Mutating a nanobody against a halobacterial ParB/Sulfiredoxin domain-containing protein

Our starting design is a nanobody that sits against its target, a ParB/Sulfiredoxin domain-containing protein from Halobacteria, using both its framework and its three CDR loops. All structures and outcomes here are computed predictions, untested by experiment.

The target: MSRIDASSDSPISESPPLERRLPVRVPEERVLRDWLAREIERNAGVVDSGTVPTNATALLDALLSAKPGAAAFLWREQPIRWYRLVLDRDRFVALRPVDGPDDLLWRDVSTDGTLFGVAERVHTEGIDPLDAAGIDAEAIRTYRDELAAGTRFDPLIVRTRRGATPWFVADGNHRATAAALHALETGRYDPMPAYVAVTANPVLEPIVDRARGLLQRLAGRSIGRCGRRGP

The starting binder: QVQLQESGGGLVQAGGSLRLSCAGSGRFNGVYLTAWFRQAPGKEREFVSSIELSDGDTVYRDSVKGRFTIARDNAANAVYLQMNSLKPEDTAVYYCAADSSNNDRNYWGQGTQVTVSS

Backbone model:
């Protein structure tokens, strides 16, 4: 009898998070400053002065210069509500790469369209499928080695429309894939921090508007019936 | 590995028009966004406009909205910036940039000079 025959277990346990699990609403400026500061650390010369600008317009220009595709939604998708949180295992394994052109290869190399599925493929087949696709597999190995050495990652930048699943990684595909690979290799997921941008959902807006109207009518009916003028 | 070549800059009088071109070559698969930036002498580089290549969604800096139009040429590996109603404050070197999610890096062209005389 094989040692693996009797198991339908979850192969990956979850370590206790090092920070709060509950989402914390954060100001957009704080997210952008933190994001740009990390880009400056990774790529000297991203900002000519080597420091994060204090002017909000200059901050946005610098971030767009560093990550034009990843940050472009900041102009397009207002208003945005930002949250800092840690990704539990179920959310993390469901993360998808950013939506993009038809030839975006992260989806094609994945076993199931997720970044975790990319890591599953690397885990079983090595880096050759990623190299053939033109994904920087060396960056993934470098980040994986940093995790194994105890380095903690900067938060992922994650996007979602209100109420929607799955969530999408706007910035951090290589880091997320490396964390997934590390979890597959060790059997243990260390919760990843994220900034989550929550934007309006056009599919849900008519439903939300109807529900809000109903709640307003119920509140108005209750107020009129109860005479709630006292407090 | 992605190479970008800008063209179409020049000298024009205020109120005039220019069309900038950004032609891409090399390993262009995985590029999902092309953008224009500009830098005037003594100033920081600033974002001008971008286009997502999958769905054609566009973004414009407020100061150019309504005057500049970014578009792609489906037949060529190229993106254009049509600049109308030009003003002296539009004078700058214009750079094309491309963002690729495959390699977590962006690519830049050499720049093309636009000079708007009063």
């Amino acid at each position: 009898m094989s040692r693996i025959d009797a198991s339908s277990d979850s192969p990956i346990s979850e370590s206790p998070p090092l920070e709060r699990r509950l989402p914390v609403r954060v100001p957009e400026e704080r997210v952008l400053r933190d994001w740009l500061a990390r880009e400056i650390e990774r790529n000297a010369g991203v900002v000519d002065s080597g420091t994060v600008p204090t002017n909000a317009t200059a901050l946005l220009d610098a971030l767009l210069s560093a990550k034009p595709g990843a940050a472009a939604f900041l102009w397009r998708e207002q208003p945005i509500r930002w949250y800092r949180l840690v990704l539990d295992r179920d959310r993390f394994v469901a993360l998808r790469p950013v939506d993009g052109p038809d030839d975006l290869l992260w989806r094609d190399v994945s076993t199931d369209g997720t970044l975790f599925g990319v890591a599953e493929r690397v885990h079983t087949e090595g880096i050759d499928p990623l190299d053939a696709a033109g994904i920087d597999a060396e960056a993934i190995r470098t980040y994986r080695d940093e995790l194994a050495a105890g380095t903690r990652f900067d938060p992922l930048i994650v996007r979602t429309r209100r109420g929607a699943t799955p969530w999408f990684v706007a910035d951090g595909n290589h880091r997320a894939t490396a964390a997934a690979l590390h979890a597959l290799e060790t059997g243990r997921y260390d919760p990843m921090p994220a900034y989550v941008a929550v934007t309006a959902n056009p599919v849900l807006e008519p439903i939300v508007d109807r529900a809000r109207g109903l709640l307003q009518r119920l509140a108005g009916r209750s107020i009129g019936r109860c005479g709630r003028r006292g407090p | 590995q992605v190479q970008l070549q800008e063209s179409g800059g020049g000298l024009v009088q205020a109120g005039g028009s220019l069309r900038l071109s950004c032609a891409g070559s090399g390993r262009f698969n995985g590029v999902y966004l092309t953008a224009w930036f500009r830098q005037a002498p003594g100033k920081e580089r600033e974002f001008v406009s971008s286009i997502e290549l999958s769905d054609g969604d566009t973004v414009y800096r407020d100061s150019v909205k309504g005057r500049f139009t970014i578009a792609r040429d489906n037949a060529a590996n190229a993106v254009y910036l049509q600049m109308n109603s030009l003003k002296p404050e539009d004078t700058a070197v214009y750079y094309c940039a491309a963002d690729s999610s495959n390699n977590d890096r962006n690519y830049w062209g050499q720049g093309t000079q636009v000079t708007v005389s009063s």

Numbering runs sequentially along each chain, without an antibody scheme. The binder's Phe37 and Phe47 rest on target Leu64, while its Glu52 and Arg61 form salt bridges with target Arg76 and Asp61. CDR1 and CDR3 meet over target Pro68 and Gly69. Each step mutates the best design so far, the parent.

How does binding shift, if at all, with Arg27 to Asp and Asp99 to Leu? It is predicted to fall sharply. In the parent, Arg27 of CDR1 only grazes the target, but Asp99 of CDR3 lies against target Pro68 and hydrogen-bonds to the backbone of Gly69 and Ala70. Leucine's side chain cannot make those bonds, which may matter, though the variant has no reliable placement to inspect.

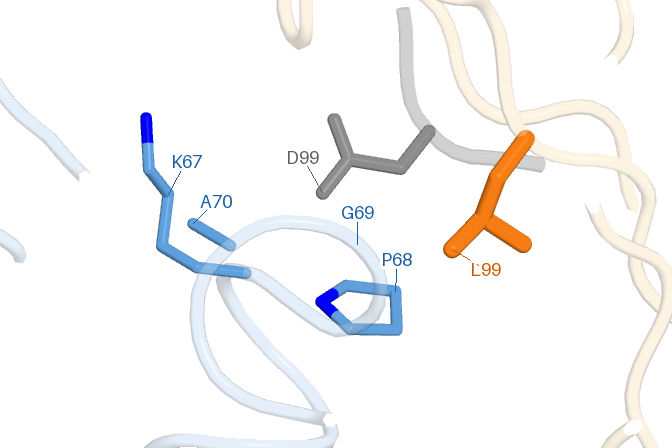
Asp99 to Leu beside target Pro68, Gly69 and Ala70, with the old side chain gray, the new orange and target residues blue. Only one of the repeated predictions is pictured each time, with dashes for its possible hydrogen bonds; the description keeps to bonds found in a majority of the models.

Do Gly30 to His and Asp99 to Ile leave binding better or worse? Worse, by prediction. His30 in CDR1 merely brushes target Leu105. Ile99 keeps the packing on target Pro68 and Gly69 but loses the hydrogen bonds. The binder shifts, and its Tyr32 and Leu33 lose contacts there too, suggesting that hydrophobic packing alone cannot replace aspartate.

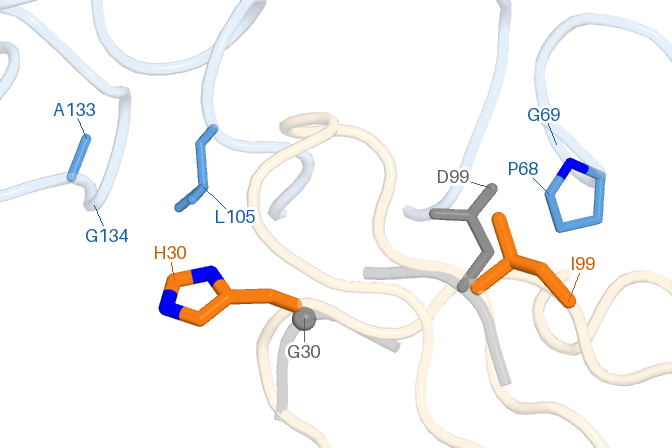
Asp99 to Ile and Gly30 to His near target Pro68, Gly69 and Leu105, with the old binder laid onto the new pose.

Is the binder improved by Leu33 to Gly and Asn106 to Arg? It appears not; predicted binding is far worse, with no dependable pose. The parent's Leu33 and Asn106 both touch target Pro68, and Asn106 hydrogen-bonds to the target backbone at Ser65 and Ala66. Glycine may leave a gap, or arginine may crowd the patch.

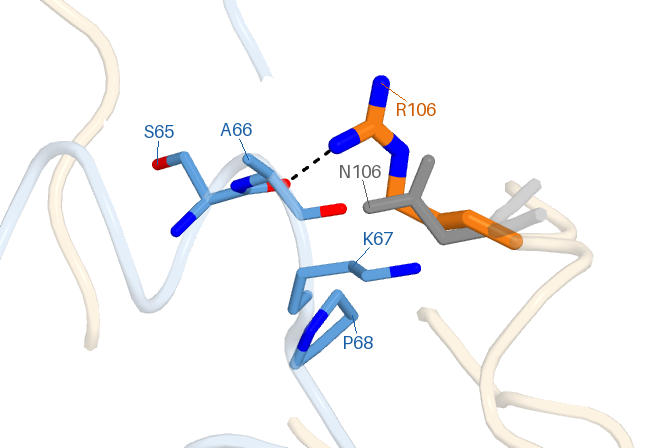
Asn106 to Arg beside target Ser65, Ala66, Lys67 and Pro68.

Can you tell me how binding shifts with Arg27 to Ser? It is predicted to stay put. Arginine skims target Asp131, Ala133 and Gly134, and serine makes no lasting contact, so that touch seems dispensable.

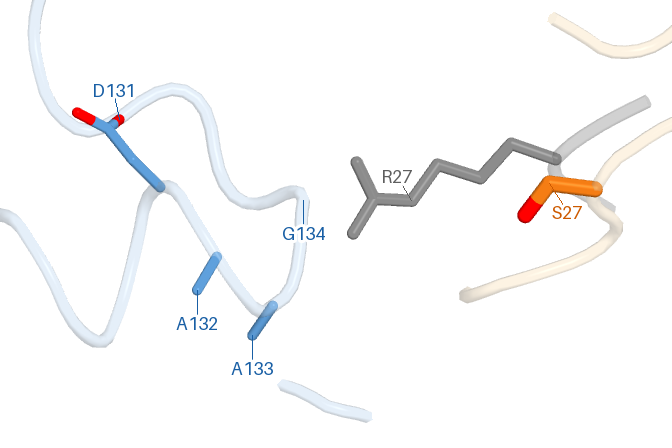
Arg27 to Ser near target Asp131, Ala133 and Gly134.

Is binding better or worse with Arg27 to Asp and Leu33 to Met? Neither; modelled binding looks about equal. Asp27 stays clear of the target, while Met33 keeps target Gly69 and trades Pro68 for Ala72. Since Asp27 is tolerated here, Leu99 becomes the likelier culprit in the first step.

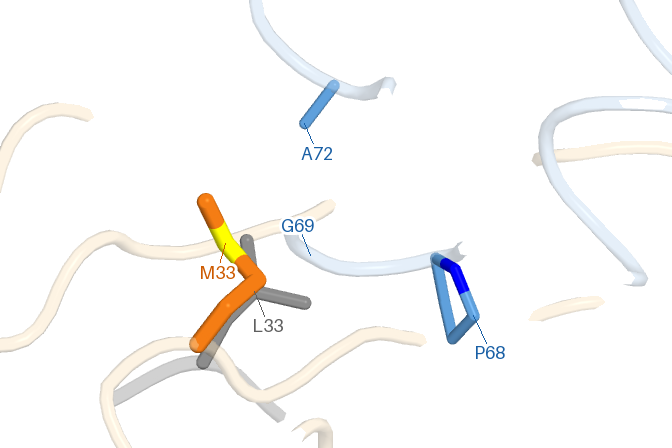
Leu33 to Met beside target Pro68, Gly69 and Ala72.

Do Val31 to Asp and Asn102 to Phe improve the binder? Apparently not; computed binding drops steeply, and the pose becomes uncertain. The parent's Val31 hardly reaches target Pro101, whereas its Asn102 rests on target Ile135 and bonds through its backbone to Asp136 and His174. A bulky ring might disrupt that fit, though the new charge could also contribute.

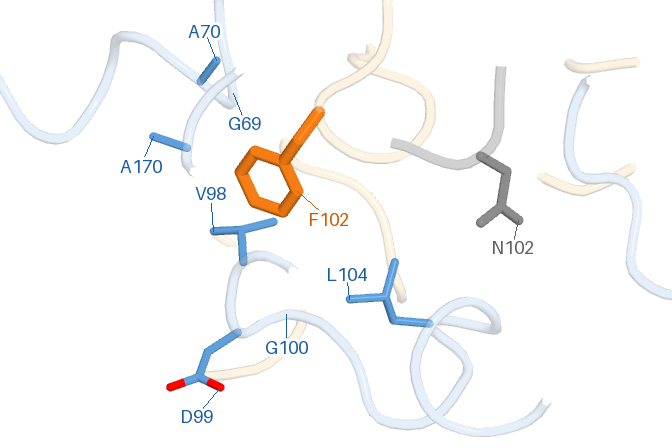
Asn102 to Phe, laid onto the earlier design's pose, near target Ala70, Val98 and Leu104.

Which way does binding move with Tyr32 to Lys and Asp99 to Lys? Far downward in the prediction, with no convincing pose. Both parent residues hydrogen-bond to the backbone of target Ala70. Two long, positive side chains probably suit this spot poorly, with target Lys67 nearby.

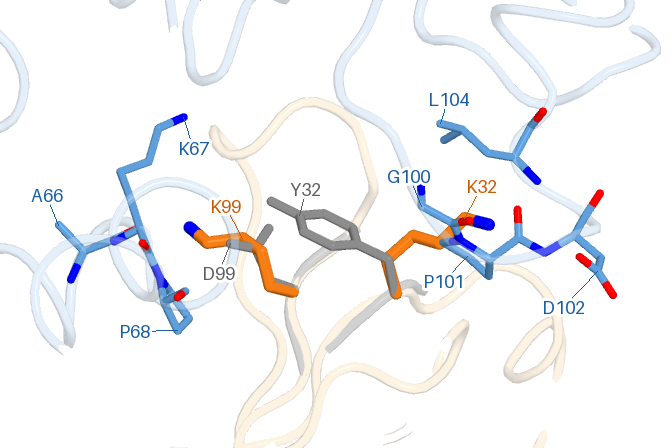
Asp99 to Lys and Tyr32 to Lys, laid onto the earlier design's pose, near target Lys67, Pro68 and Pro101.

Would you expect better or worse binding from Ser54 to Arg and Asn102 to Asp? Neither, the prediction says. In CDR2, Arg54 keeps target Pro101 but loses Gly100. Binder Asp102, shaped much like asparagine, retains target Ile135 and His174 and gains packing on Leu105 and Gly134, perhaps offsetting its lost bond to Asp136. The starting design remains the parent.

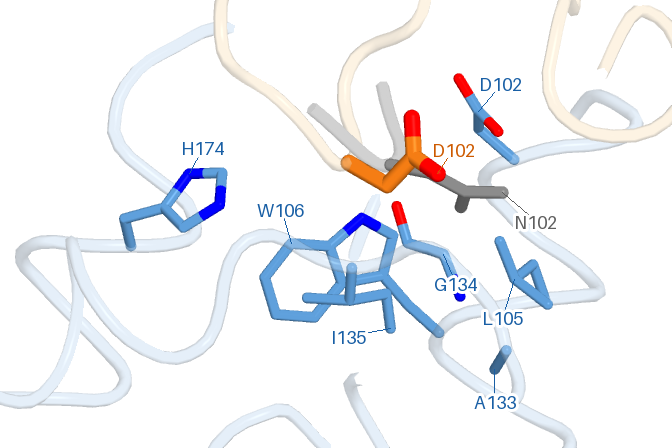
Asn102 to Asp among target Leu105, Gly134, Ile135 and His174.

Is the binder improved by Ser101 to Pro and Asn103 to Leu? It appears so; predicted binding rises. In CDR3, position 101 exchanges a backbone hydrogen bond to target Trp106 for packing on target Val98 and Leu104. Leu103 settles against target Asp136, which asparagine only brushed. Added nonpolar contact and a stiffer loop may explain the gain, though neither mutation is tested alone. Both carry forward.

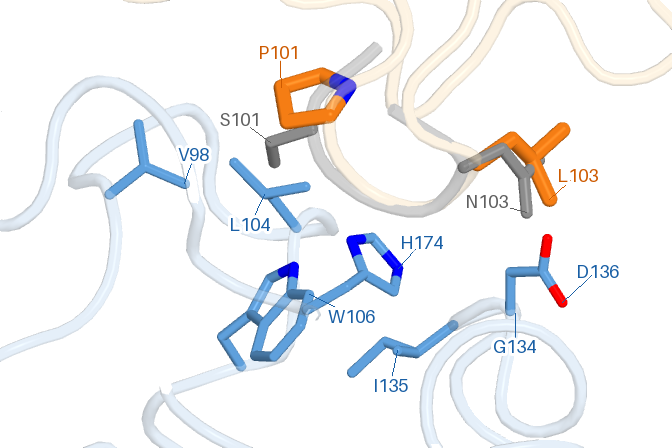
Ser101 to Pro and Asn103 to Leu near target Val98, Leu104, Trp106 and Asp136.

How does binding shift with Gly30 to Asp and Tyr32 to Thr? No real shift is predicted, so the parent stays. Gly30's backbone bond to target Asp103 disappears, as does Tyr32's packing on target Gly69 and Gly100. Neither replacement holds a contact, suggesting that this stretch of CDR1 contributes little.

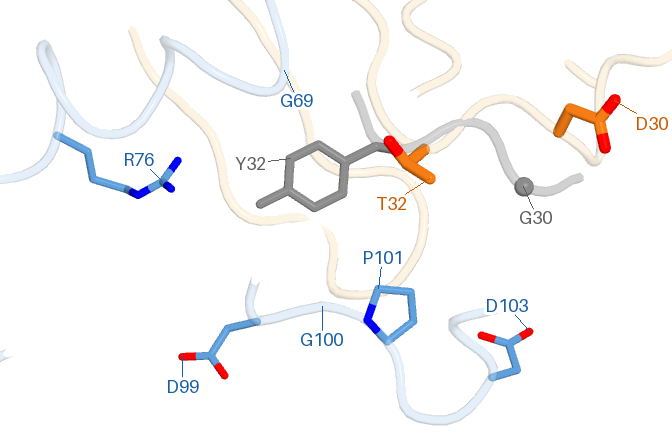
Tyr32 to Thr and Gly30 to Asp near target Gly69, Gly100 and Asp103.

Do Asn102 to Ser and Asn106 to Val leave binding better or worse than the parent's? Neither; computed binding is about equal, and the pair is dropped. Ser102 preserves the backbone bonds to target Asp136 and His174 but loses Trp106 and Gly134. Val106 stays on target Pro68 without asparagine's hydrogen bonds. A tie could mean two harmless mutations or two that cancel.

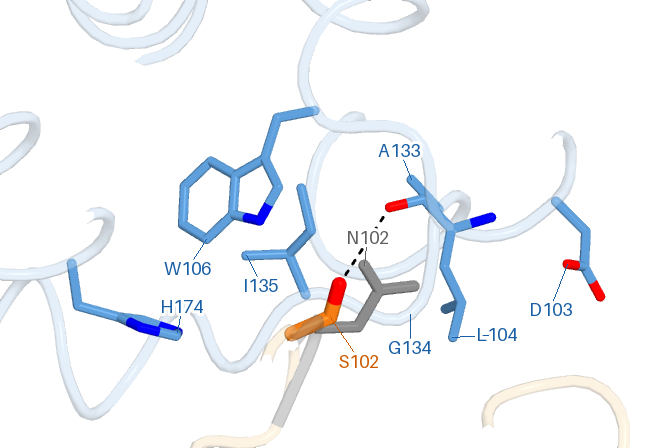
Asn102 to Ser near target Trp106, Gly134, Ile135 and His174.

Do Asn29 to Ser and Tyr32 to Ser improve the binder? It seems so; modelled binding strengthens, and both join the parent. Position 29 grazes target Asp103 before and after. Ser32 only skims target Gly69 and Pro101, where tyrosine lay against Gly69 and Gly100, and binder Asp99 loses its hydrogen bonds. The contacts do not explain this gain.

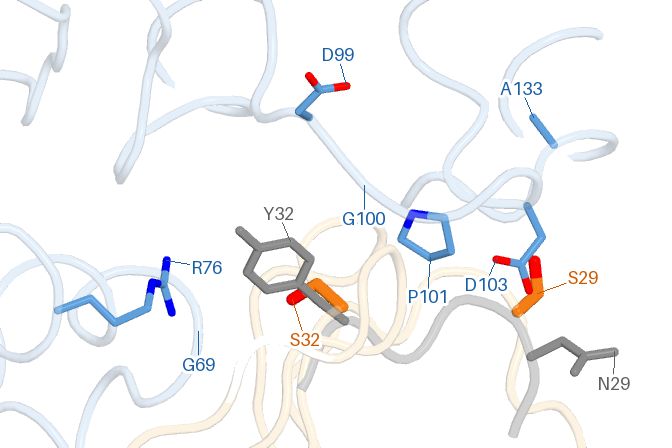
Tyr32 to Ser and Asn29 to Ser near target Gly69, Gly100, Pro101 and Asp103.

What shift, if any, comes from Ser100 to Asp? Predicted binding shifts downward. Neither residue steadily touches the target, yet the binder loses backbone bonds to target Asp103 and Trp75. The effect may be indirect, perhaps from adding negative charge beside the binder's own Asp99.

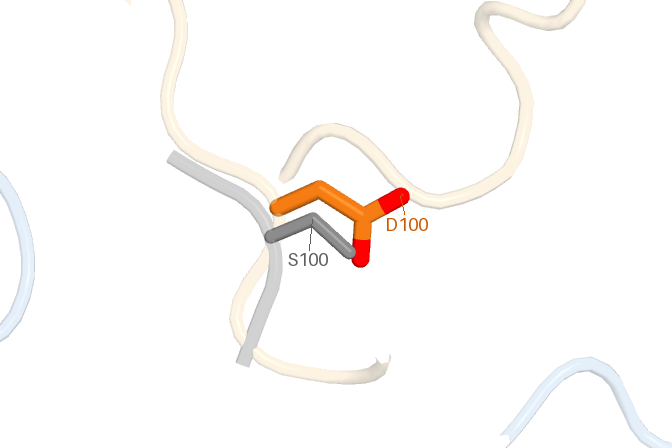
Ser100 to Asp, with no target residue close enough to be drawn.

Is binding better or worse with Asp104 to Lys? It is predicted to be worse. Binder Asp104 forms a salt bridge with target Lys67, although it also lies near the like-charged Asp171. Lysine instead reaches target Tyr143 and His174, and those contacts apparently fail to repay the lost bridge.

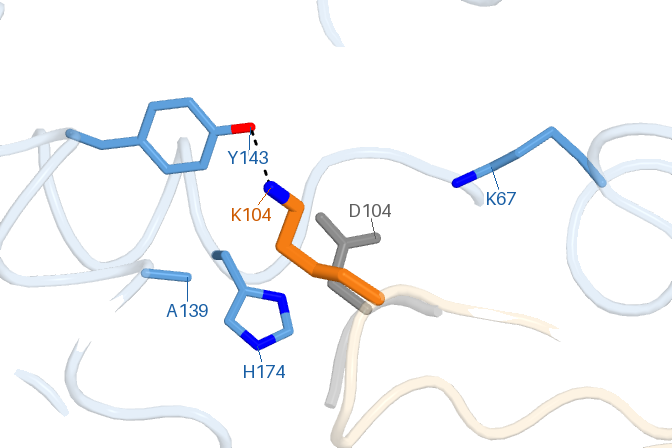
Asp104 to Lys near target Lys67, Tyr143 and His174.

Is the binder improved by Asn106 to Val alone? It appears so; computed binding improves, and the mutation is kept. Valine gives up the bonds to target Ser65 and Ala66 but still meets Pro68, and binder Asp99 regains its bond to target Gly69. A compact nonpolar side chain plausibly suits the proline ring. In the earlier tie, Ser102 or the different parent may have masked this benefit.

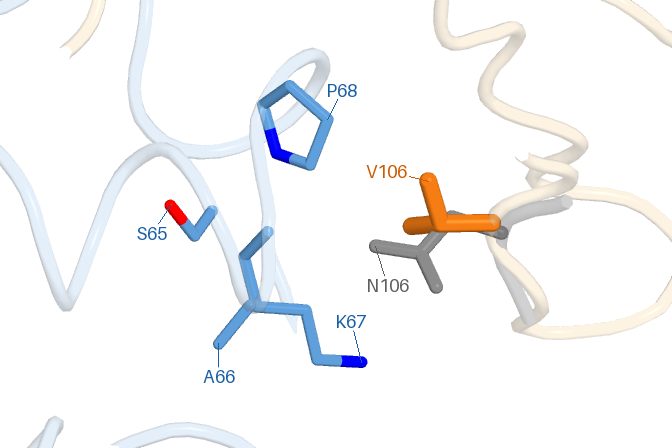
Asn106 to Val beside target Ser65, Ala66 and Pro68.

The best design combines Asn29 to Ser, Tyr32 to Ser, Ser101 to Pro, Asn103 to Leu and Asn106 to Val. It is predicted to bind far better than the start, with a confidently modelled interface.

Its sequence: QVQLQESGGGLVQAGGSLRLSCAGSGRFSGVSLTAWFRQAPGKEREFVSSIELSDGDTVYRDSVKGRFTIARDNAANAVYLQMNSLKPEDTAVYYCAADSPNLDRVYWGQGTQVTVSS

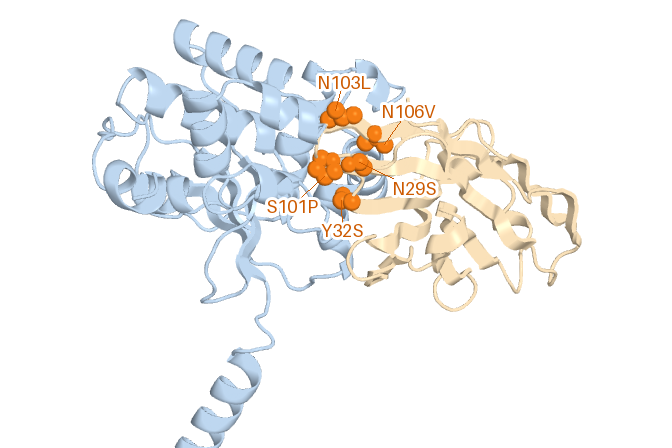
The whole final complex, with the target pale blue, the binder pale orange and side chains that differ from the start as orange spheres.

So what does this target want? The predictions favor nonpolar cover around its Pro68 and Gly69, from leucine or methionine at binder position 33 and valine at 106. In CDR3 they favor Asp99, the pair Pro101 and Leu103, a small polar residue at 102, and Asp104 facing target Lys67. In CDR1 they favor serines at 29 and 32 together. The binder's aromatic Phe37, Phe47 and Trp108 and its salt-bridging Glu52 and Arg61 also line the interface, though no step tests them.

The predictions argue against aspartate at binder position 100 and lysine at 104. Less certainly, because these mutations come paired with others, they also disfavor leucine, isoleucine or lysine at 99, glycine at 33, phenylalanine at 102 and arginine at 106.